The site on this acylphosphatase from Bacteroidota posed a mixed chemical problem. Its helices and loops placed tryptophan, phenylalanine and isoleucine side chains among arginines and lysines, so an antibody had to cover nonpolar surface while accommodating the charged groups around it. Mutations were tried in an antibody Fv, each new design being compared with the best so far, the working design. All structures and changes in binding came from computation, and none was measured.

Target sequence: MAQRSVHIIVTGRVQGVGYRWFVTQKAADYKITGWVRNLPDQNIEIVAHGTKPDMEVFIDWVKIGPTRARVLSVSVSDFVTESIPDSFSVR

Starting Fv: VH: EVQLLESGGGLVQPGGSLRLSCAASGFNFSYSYISWVRQAPGKGLELVSDIVNDFGDYATYYSDSVKDRFTISRDDSKNTLYLQMNSLRAEDTAVYYCTVRRNYTFDYWGQGTLVTVSS VL: DIQLTQSPSSLSASVGDRVTITCRASQSVSKNGVDLLHWYQQKPGKAPKLLIYRGSNLQSGVPSRFSGSGSGTDFTLTISSLQPEDFATYYCQHSVSEPETFGGGTKVEIK

Folding the sequences together gives this model.
Amino acid sequence: MAQRSVHIIVTGRVQGVGYRWFVTQKAADYKITGWVRNLPDQNIEIVAHGTKPDMEVFIDWVKIGPTRARVLSVSVSDFVTESIPDSFSVR
Amino acid sequence: EVQLLESGGGLVQPGGSLRLSCAASGFNFSYSYISWVRQAPGKGLELVSDIVNDFGDYATYYSDSVKDRFTISRDDSKNTLYLQMNSLRAEDTAVYYCTVRRNYTFDYWGQGTLVTVSS
Amino acid sequence: DIQLTQSPSSLSASVGDRVTITCRASQSVSKNGVDLLHWYQQKPGKAPKLLIYRGSNLQSGVPSRFSGSGSGTDFTLTISSLQPEDFATYYCQHSVSEPETFGGGTKVEIK
Repeated sequence: MAQRSVHIIVTGRVQGVGYRWFVTQKAADYKITGWVRNLPDQNIEIVAHGTKPDMEVFIDWVKIGPTRARVLSVSVSDFVTESIPDSFSVR
Repeated sequence: EVQLLESGGGLVQPGGSLRLSCAASGFNFSYSYISWVRQAPGKGLELVSDIVNDFGDYATYYSDSVKDRFTISRDDSKNTLYLQMNSLRAEDTAVYYCTVRRNYTFDYWGQGTLVTVSS
Repeated sequence: DIQLTQSPSSLSASVGDRVTITCRASQSVSKNGVDLLHWYQQKPGKAPKLLIYRGSNLQSGVPSRFSGSGSGTDFTLTISSLQPEDFATYYCQHSVSEPETFGGGTKVEIK
């Protein structure tokens, strides 16, 4: 299966609303590895690795977020790497 | 198998306090999204409060009906969820269910514990 | 706040009947094309049990005679052939925004 690696920036009311937990749950559901963290500017940063079909679904969920989030934008940038982690973590 | 066992319910006077506990097993509690849902006798269901895990900064929710009177907390080392209920009112009379959430839904439920607030 | 109105509030039916229950939201409960509307069954003296999630997805272990349909604001729970164990109260619930609320319930009784 073709692999895809993406860097994601999420803007909006996305910190303090359970967003990082939501992302870890969706990463587990779609076999995504990588990490999620809060940024100092109140945005969320995600690095994600997975198959192309699973990644497309994962990104769709990132656009929705948990009930308490208000997602204004999701910026996705693809990148190439040979270093793919075996888990998904919160930083 | 997911198991949730609520305790701490009982009869209490208006203005009193109770602390509910929910003992959990059969899943990784430290990764759970867990909540209290109540049902007044003969009435429907109301989400009272929930709390996310460490990865969600233990983000909490309280319904307006209980905000500032109830405090949700969790002890991951004991696999236990708590609800501290202060300044109890007659309208708080209900069966209180401990539930495990899968983001949007209430997927696993305990059998509930009855709280009666009456003079 | 989003109001969920279930219809009917109660109904009587016989085993083998097709039963439909509706849930109408005062505002859309869809987000990015996903309906965040769910259905629960509650038998007397028991905790609720999740039946249908996100409009039409059947929860594991739930009989295929249960189905969910609809989108946006109008949703239907259908029991294609009512069984004795299906006499219960059914609730819809939305999770699109705070506060997350349940419908008032629909009681299905033996005729």

Antibody residues are marked VH or VL, and unmarked residues belong to the target. Numbering is sequential along each chain and follows no antibody scheme.

In the starting model, VH Tyr31, Tyr33, Val52 and Asn53 gathered around Trp21, while CDR-H3 lay against Phe22 and Trp61. CDR-L1 covered Ile64, and CDR-L3 met the loop carrying Thr67 and Arg68.

## Design 1: VH 33 and VL 96

With asparagine in place of VH Tyr33 and leucine in place of VL Val96, the Fv was predicted to bind more weakly. The tyrosine had rested against Trp21, whereas the short, polar asparagine made no lasting contact, and VH Val52 also left that ring. VL 96 only grazed Thr67 in either form, so uncovering Trp21 was the likelier cause.

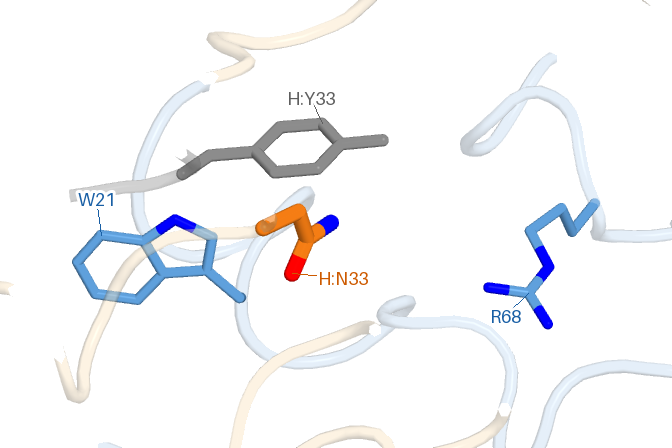
Asparagine in place of VH Tyr33 near Trp21 and Arg68, with the old side chain gray, the new one orange and target residues blue. In every panel, a dashed line is a polar contact in that particular model; a bond that most other predictions lack is treated as absent in the text.

## Design 2: VH 56 and VL 97

Alanine in place of VH Gly56, together with proline in place of VL Ser97, was expected to hurt. The proline settled against Thr67 and Arg68, but the salt bridge from VH Asp57 to Arg20 was lost, as were contacts of VH Val52 with Trp21 and VH Thr60 with Arg68. Those losses may have outweighed the added packing.

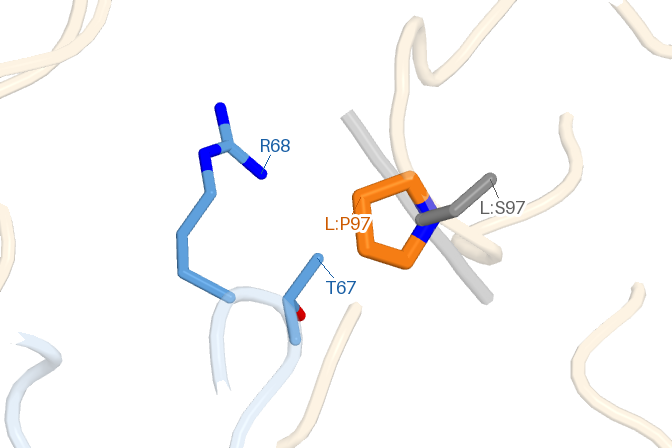
Proline in place of VL Ser97, with Thr67 and Arg68.

## Design 3: VH 104 and VL 97

Lysine in place of VH Tyr104 and isoleucine in place of VL Ser97 greatly reduced predicted binding. The tyrosine had lain against Phe22 and Trp61 and hydrogen-bonded to the Gly65 backbone. The variant could not be placed reliably, so its contacts were unknown, although a charged, flexible chain seemed a poor substitute in those aromatic surroundings.

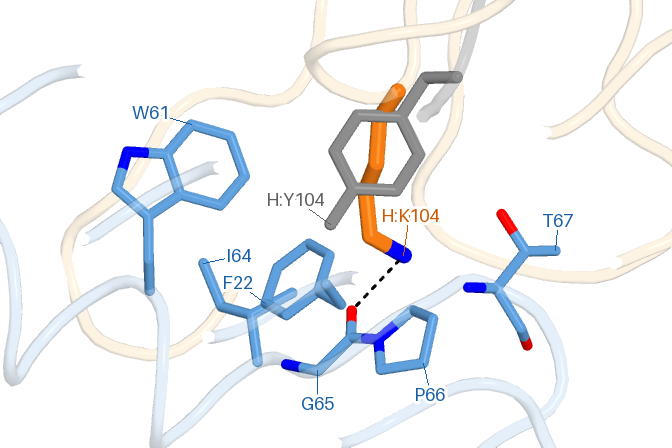
Lysine in place of VH Tyr104, with Phe22, Trp61 and residues Ile64 to Thr67.

## Design 4: VH 33

Methionine in place of VH Tyr33 left predicted binding essentially unchanged. Like the tyrosine, it leaned on Trp21, suggesting that a long nonpolar side chain could serve here without an aromatic ring. The starting Fv remained the working design.

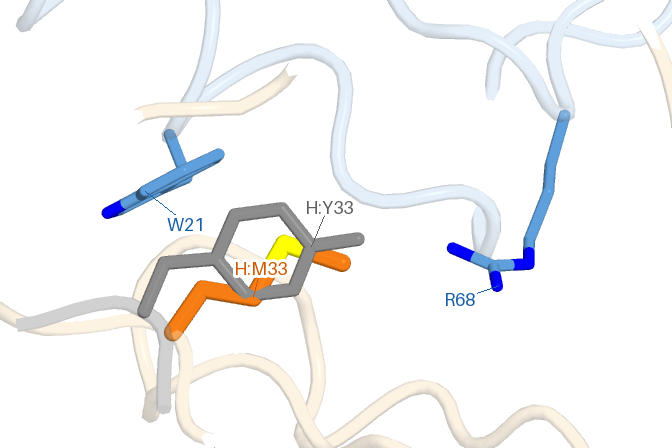
Methionine in place of VH Tyr33, with Trp21 and Arg68.

## Design 5: VH 56 and VH 104

This design carried aspartate in place of VH Gly56 and tryptophan in place of VH Tyr104, and was predicted to bind far more weakly. No trustworthy arrangement of the complex emerged. Tryptophan was bulkier and lacked the tyrosine hydroxyl, while aspartate added charge where glycine had skimmed Gly18 and Trp21. Either could have been responsible.

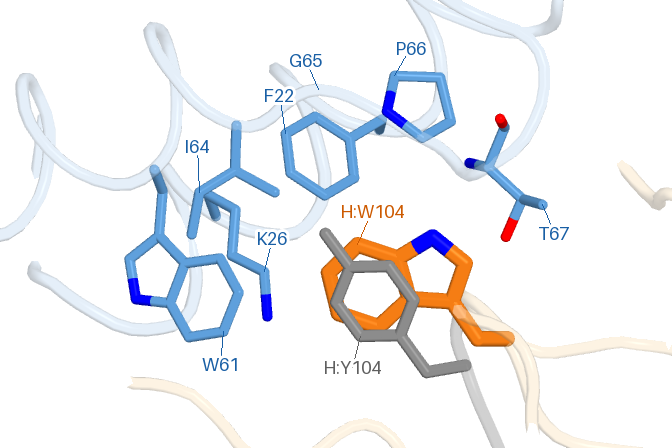
Tryptophan in place of VH Tyr104, with Phe22, Lys26, Trp61 and residues Ile64 to Thr67.

## Design 6: VH 104 and VL 31

Isoleucine in place of VH Tyr104, combined with glutamate in place of VL Lys31, was expected to hurt severely. Again the binding geometry was uncertain. Isoleucine offered neither a ring for Phe22 and Trp61 nor a hydrogen-bonding side chain for Gly65, but the charge reversal beside Ile64 may also have contributed.

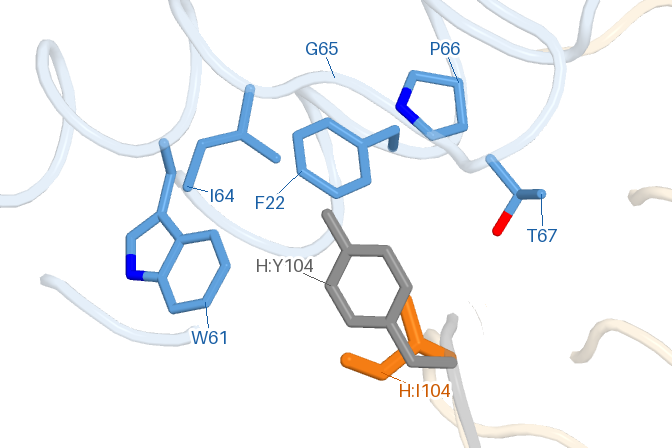
Isoleucine in place of VH Tyr104, overlaid on the earlier design's pose, with Phe22, Trp61 and residues Ile64 to Thr67.

## Design 7: VH 103 and VL 32

Aspartate in place of VH Asn103 and arginine in place of VL Asn32 improved predicted binding. The aspartate stayed against Phe22 and added a salt bridge to Lys26, despite the nearby Asp29. The arginine gave up a hydrogen bond to the Asp60 backbone but stretched across Lys63 as well as Ile64. Ion pairing and broader packing plausibly outweighed the like charges, and both mutations entered the working design.

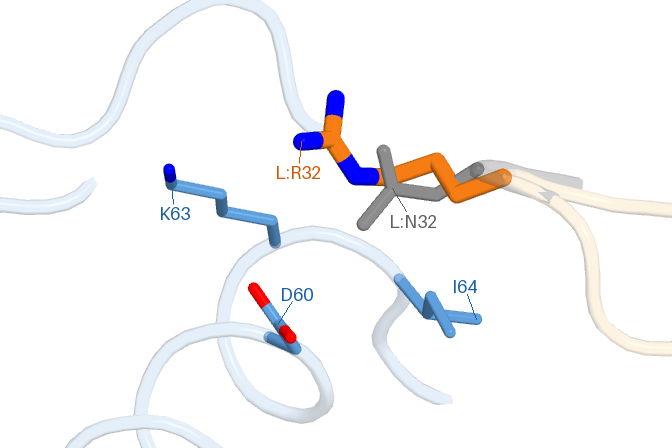
Arginine in place of VL Asn32, with Asp60, Lys63 and Ile64.

## Design 8: VH 101

With tyrosine in place of VH Arg101, predicted binding fell sharply. The mutation removed a positive charge near Arg68 and added a hydrogen bond to Thr67. Elsewhere, however, VH Asp57 lost its salt bridge to Arg20, VH Asn53 left Trp21 and VH Tyr61 left Arg68. The cost appeared to lie in this wider rearrangement.

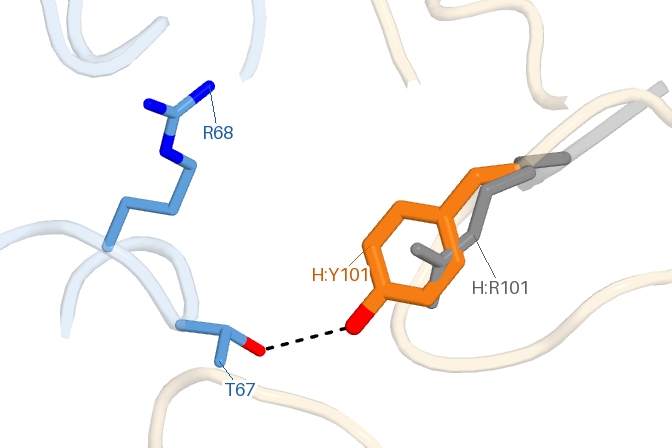
Tyrosine in place of VH Arg101, with Thr67 and Arg68.

## Design 9: VH 58 and VH 101

Leucine in place of VH Tyr58 and isoleucine in place of VH Arg101 gave an Fv predicted to bind more tightly. VH 58 had no persistent target contact in either form. The isoleucine only brushed Trp21, but it removed the like charge near Arg68, this time without breaking the Arg20 salt bridge. That relief may have helped, though neither mutation was tested alone. Both were carried forward.

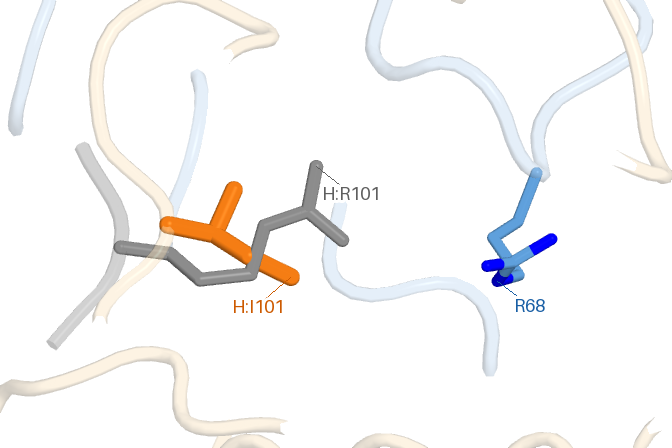
Isoleucine in place of VH Arg101, with Arg68.

## Design 10: VH 50 and VH 104

Predicted binding was reduced by glutamate in place of VH Asp50 together with serine in place of VH Tyr104. The glutamate preserved a salt bridge to Arg68. The serine hydrogen-bonded to Thr67 but lost the tyrosine's contacts with Phe22, Trp61, Gly65 and Pro66, and VH Asp54 withdrew from Arg20. A small hydroxyl side chain apparently could not fill the ring's place.

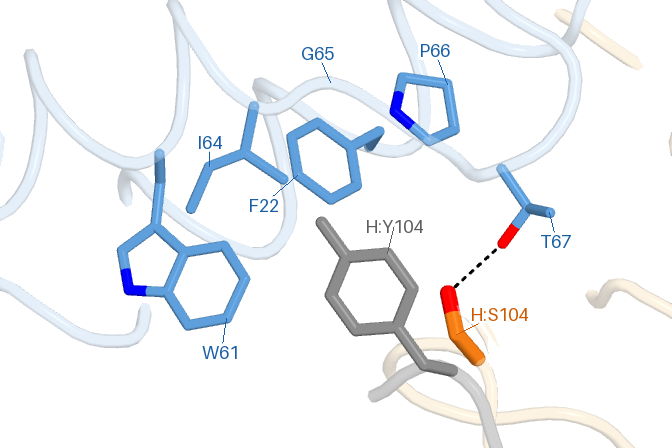
Serine in place of VH Tyr104, with Phe22, Trp61 and residues Ile64 to Thr67.

## Design 11: VH 31

Alanine in place of VH Tyr31 made no appreciable difference to predicted binding. By this stage the residue met Trp21 through a backbone hydrogen bond, which alanine made equally, so the ring seemed dispensable. The mutation was not retained.

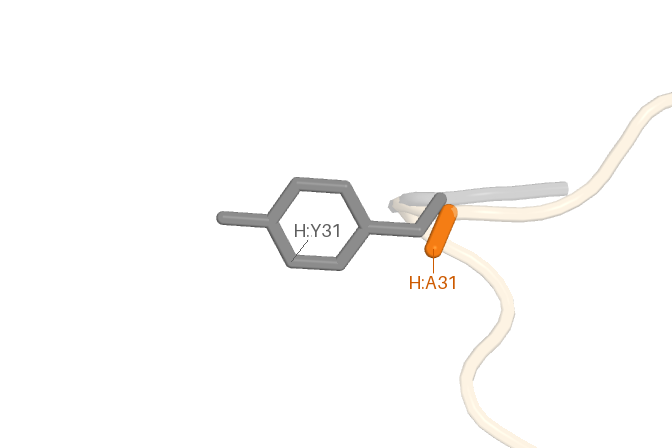
Alanine in place of VH Tyr31, with no target residue near enough to be drawn.

## Design 12: VH 33 and VH 55

Methionine in place of VH Tyr33, paired with aspartate in place of VH Phe55, was expected to help. Methionine maintained the contact with Trp21. The phenylalanine had touched Arg20, Trp21, Thr24 and Val90, whereas aspartate reached only Val90, so the contacts did not explain the gain. Methionine had been neutral in an earlier background, which pointed tentatively to VH 55. Both joined the working design.

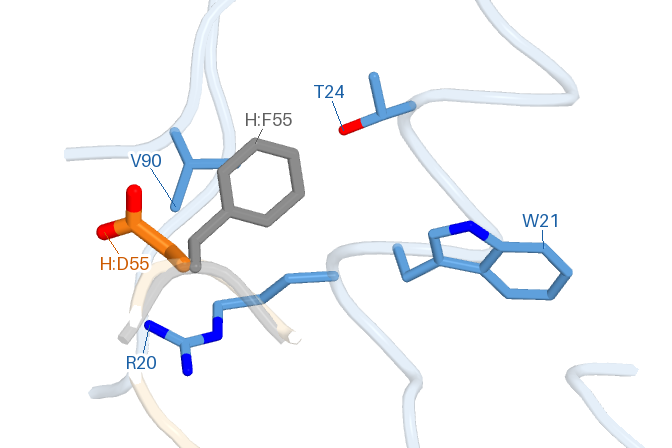
Aspartate in place of VH Phe55, with Arg20, Trp21, Thr24 and Val90.

## Design 13: VL 97

Predicted binding was about the same with asparagine in place of VL Ser97. Both small polar residues made only glancing contact with Thr67, and the serine was kept.

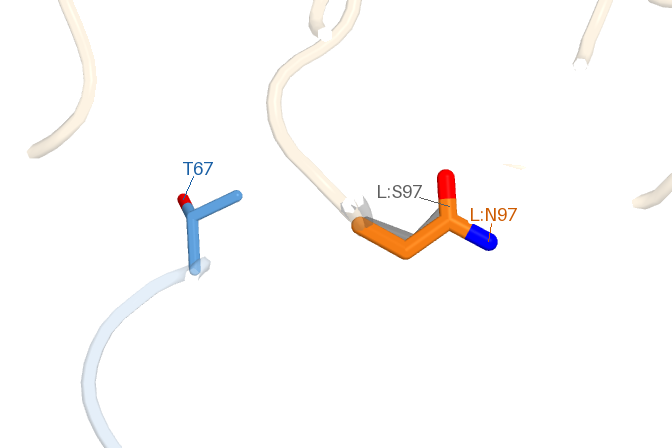
Asparagine in place of VL Ser97, with Thr67.

## Design 14: VH 31 and VH 101

Threonine in place of VH Tyr31 and tyrosine in place of VH Ile101 were together expected neither to help nor to hurt. Threonine kept the backbone hydrogen bond to Trp21, and the new tyrosine bonded to Thr67, while VH Tyr104 lost touch with Pro66. Unlike in design 8, the Arg20 salt bridge survived, suggesting that the effect of tyrosine at VH 101 depended on its surroundings. Neither mutation was adopted.

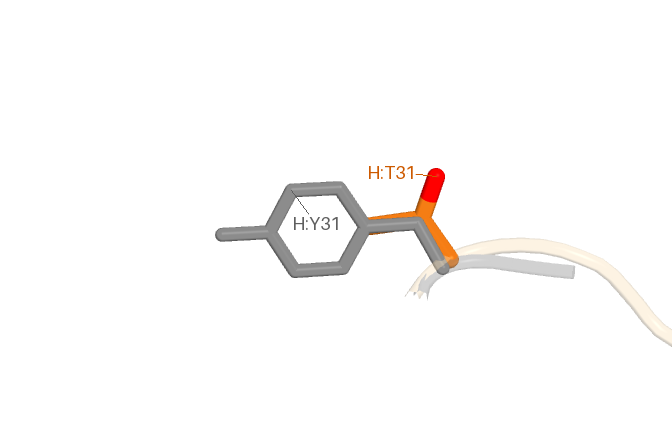
Threonine in place of VH Tyr31, with no target residue within drawing range.

## Design 15: VH 32

With aspartate in place of VH Ser32, the Fv was predicted to bind much more weakly. Neither residue did more than graze Trp21, but CDR-H2 contacts shifted: VH Asp57 lost its salt bridge to Arg20, and VH Asp54 lost contacts with Arg20 and Trp21. The added charge may have disturbed this already acidic neighbouring loop.

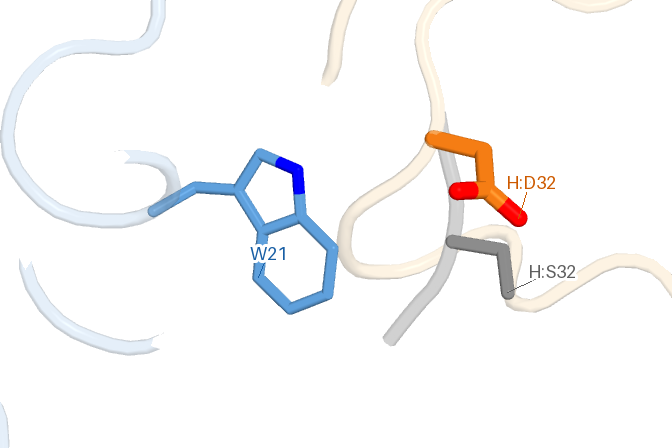
Aspartate in place of VH Ser32, with Trp21.

## Design 16: VL 32 and VL 97

Tryptophan in place of VL Arg32 and tyrosine in place of VL Ser97 left predicted binding largely unaltered. Tryptophan still covered Lys63 and Ile64, shedding both the like charge and a hydrogen bond to the Lys63 backbone, and the tyrosine reached Arg70. Gains and losses may have cancelled, and the working design stood.

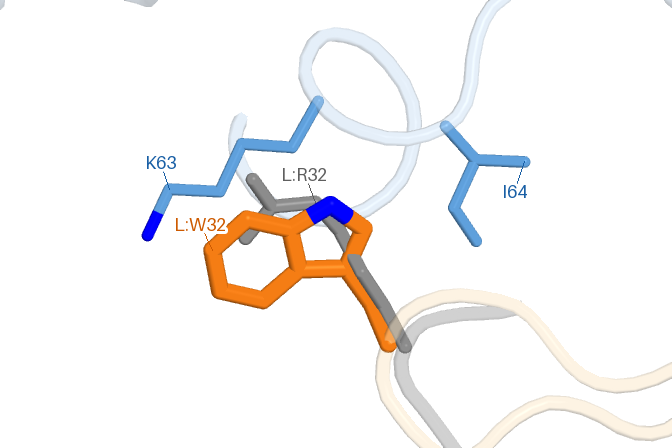
Tryptophan in place of VL Arg32, with Lys63 and Ile64.

## Design 17: VH 55

Glycine in place of VH Asp55 was predicted to tighten binding. Contact with Val90 gave way to a backbone hydrogen bond with Arg20, while VH Asp54 gained a hydrogen bond to the Gly18 backbone and VL Glu98 a salt bridge to Arg13. Glycine's small size and flexibility probably let the loop fit more closely. This became the working design.

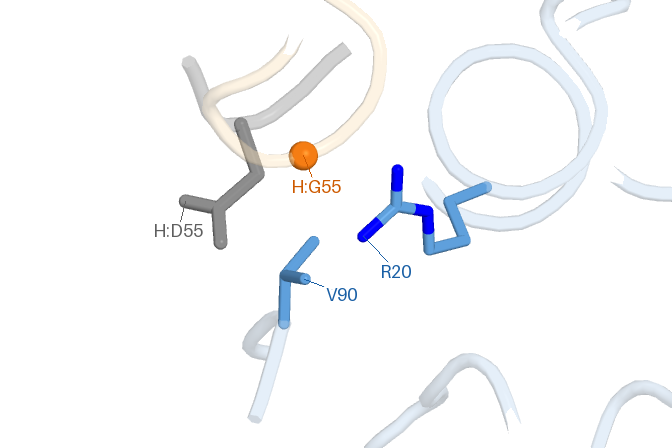
Glycine in place of VH Asp55, with Arg20 and Val90.

## Design 18: VH 55 and VL 31

Phenylalanine in place of VH Gly55 and tyrosine in place of VL Lys31 weakened predicted binding. The phenylalanine regained its contacts with Arg20, Trp21, Thr24 and Val90 at the expense of the backbone hydrogen bond, while the tyrosine lay on Ile64 as lysine had. This fitted a preference for little bulk at VH 55, although the VL mutation could have shared the cost.

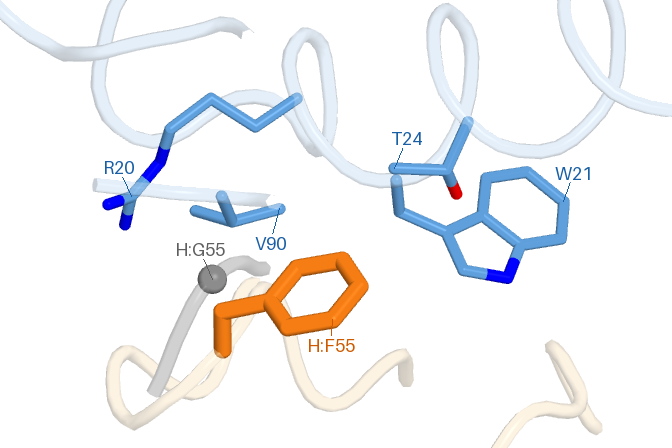
Phenylalanine in place of VH Gly55, with Arg20, Trp21, Thr24 and Val90.

## The resulting interface

Design 17 was the best overall, with a confidently modelled interface and far better predicted binding than the starting Fv. It carried VH Met33, Gly55, Leu58, Ile101 and Asp103, together with VL Arg32.

Its sequence: VH: EVQLLESGGGLVQPGGSLRLSCAASGFNFSYSMISWVRQAPGKGLELVSDIVNDGGDLATYYSDSVKDRFTISRDDSKNTLYLQMNSLRAEDTAVYYCTVIRDYTFDYWGQGTLVTVSS VL: DIQLTQSPSSLSASVGDRVTITCRASQSVSKRGVDLLHWYQQKPGKAPKLLIYRGSNLQSGVPSRFSGSGSGTDFTLTISSLQPEDFATYYCQHSVSEPETFGGGTKVEIK

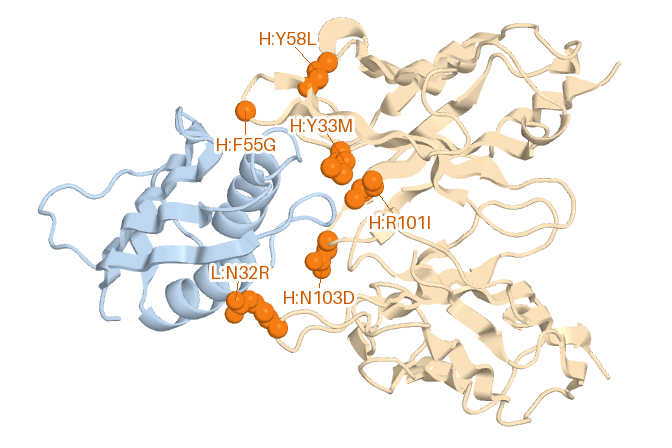
The whole final complex, with the target pale blue, the Fv pale orange and side chains that differ from the start as orange spheres.

The predictions favored nonpolar cover for the target's hydrophobic residues. Tyrosine at VH 104 met Phe22, Trp61 and the Gly65 backbone, and every design replacing it fared worse, though each carried a second mutation. Trp21 was suited by methionine or tyrosine at VH 33, and Lys63 and Ile64 by a large side chain at VL 32.

Around these, the models favored acids facing the target's basic residues: VH Asp54 and Asp57 at Arg20, VH Asp103 at Lys26, VH Asp50 and VL Glu100 at Arg68, and VL Glu98 at Arg13. Glycine was preferred at VH 55 and an uncharged isoleucine suited VH 101, whereas VH 31 tolerated smaller side chains. The predictions argued against aspartate at VH 32, against adding bulk at VH 55 merely to gain contacts, and against disturbing the salt bridge from VH Asp57 to Arg20, whose loss accompanied weaker predicted binding each time it was seen.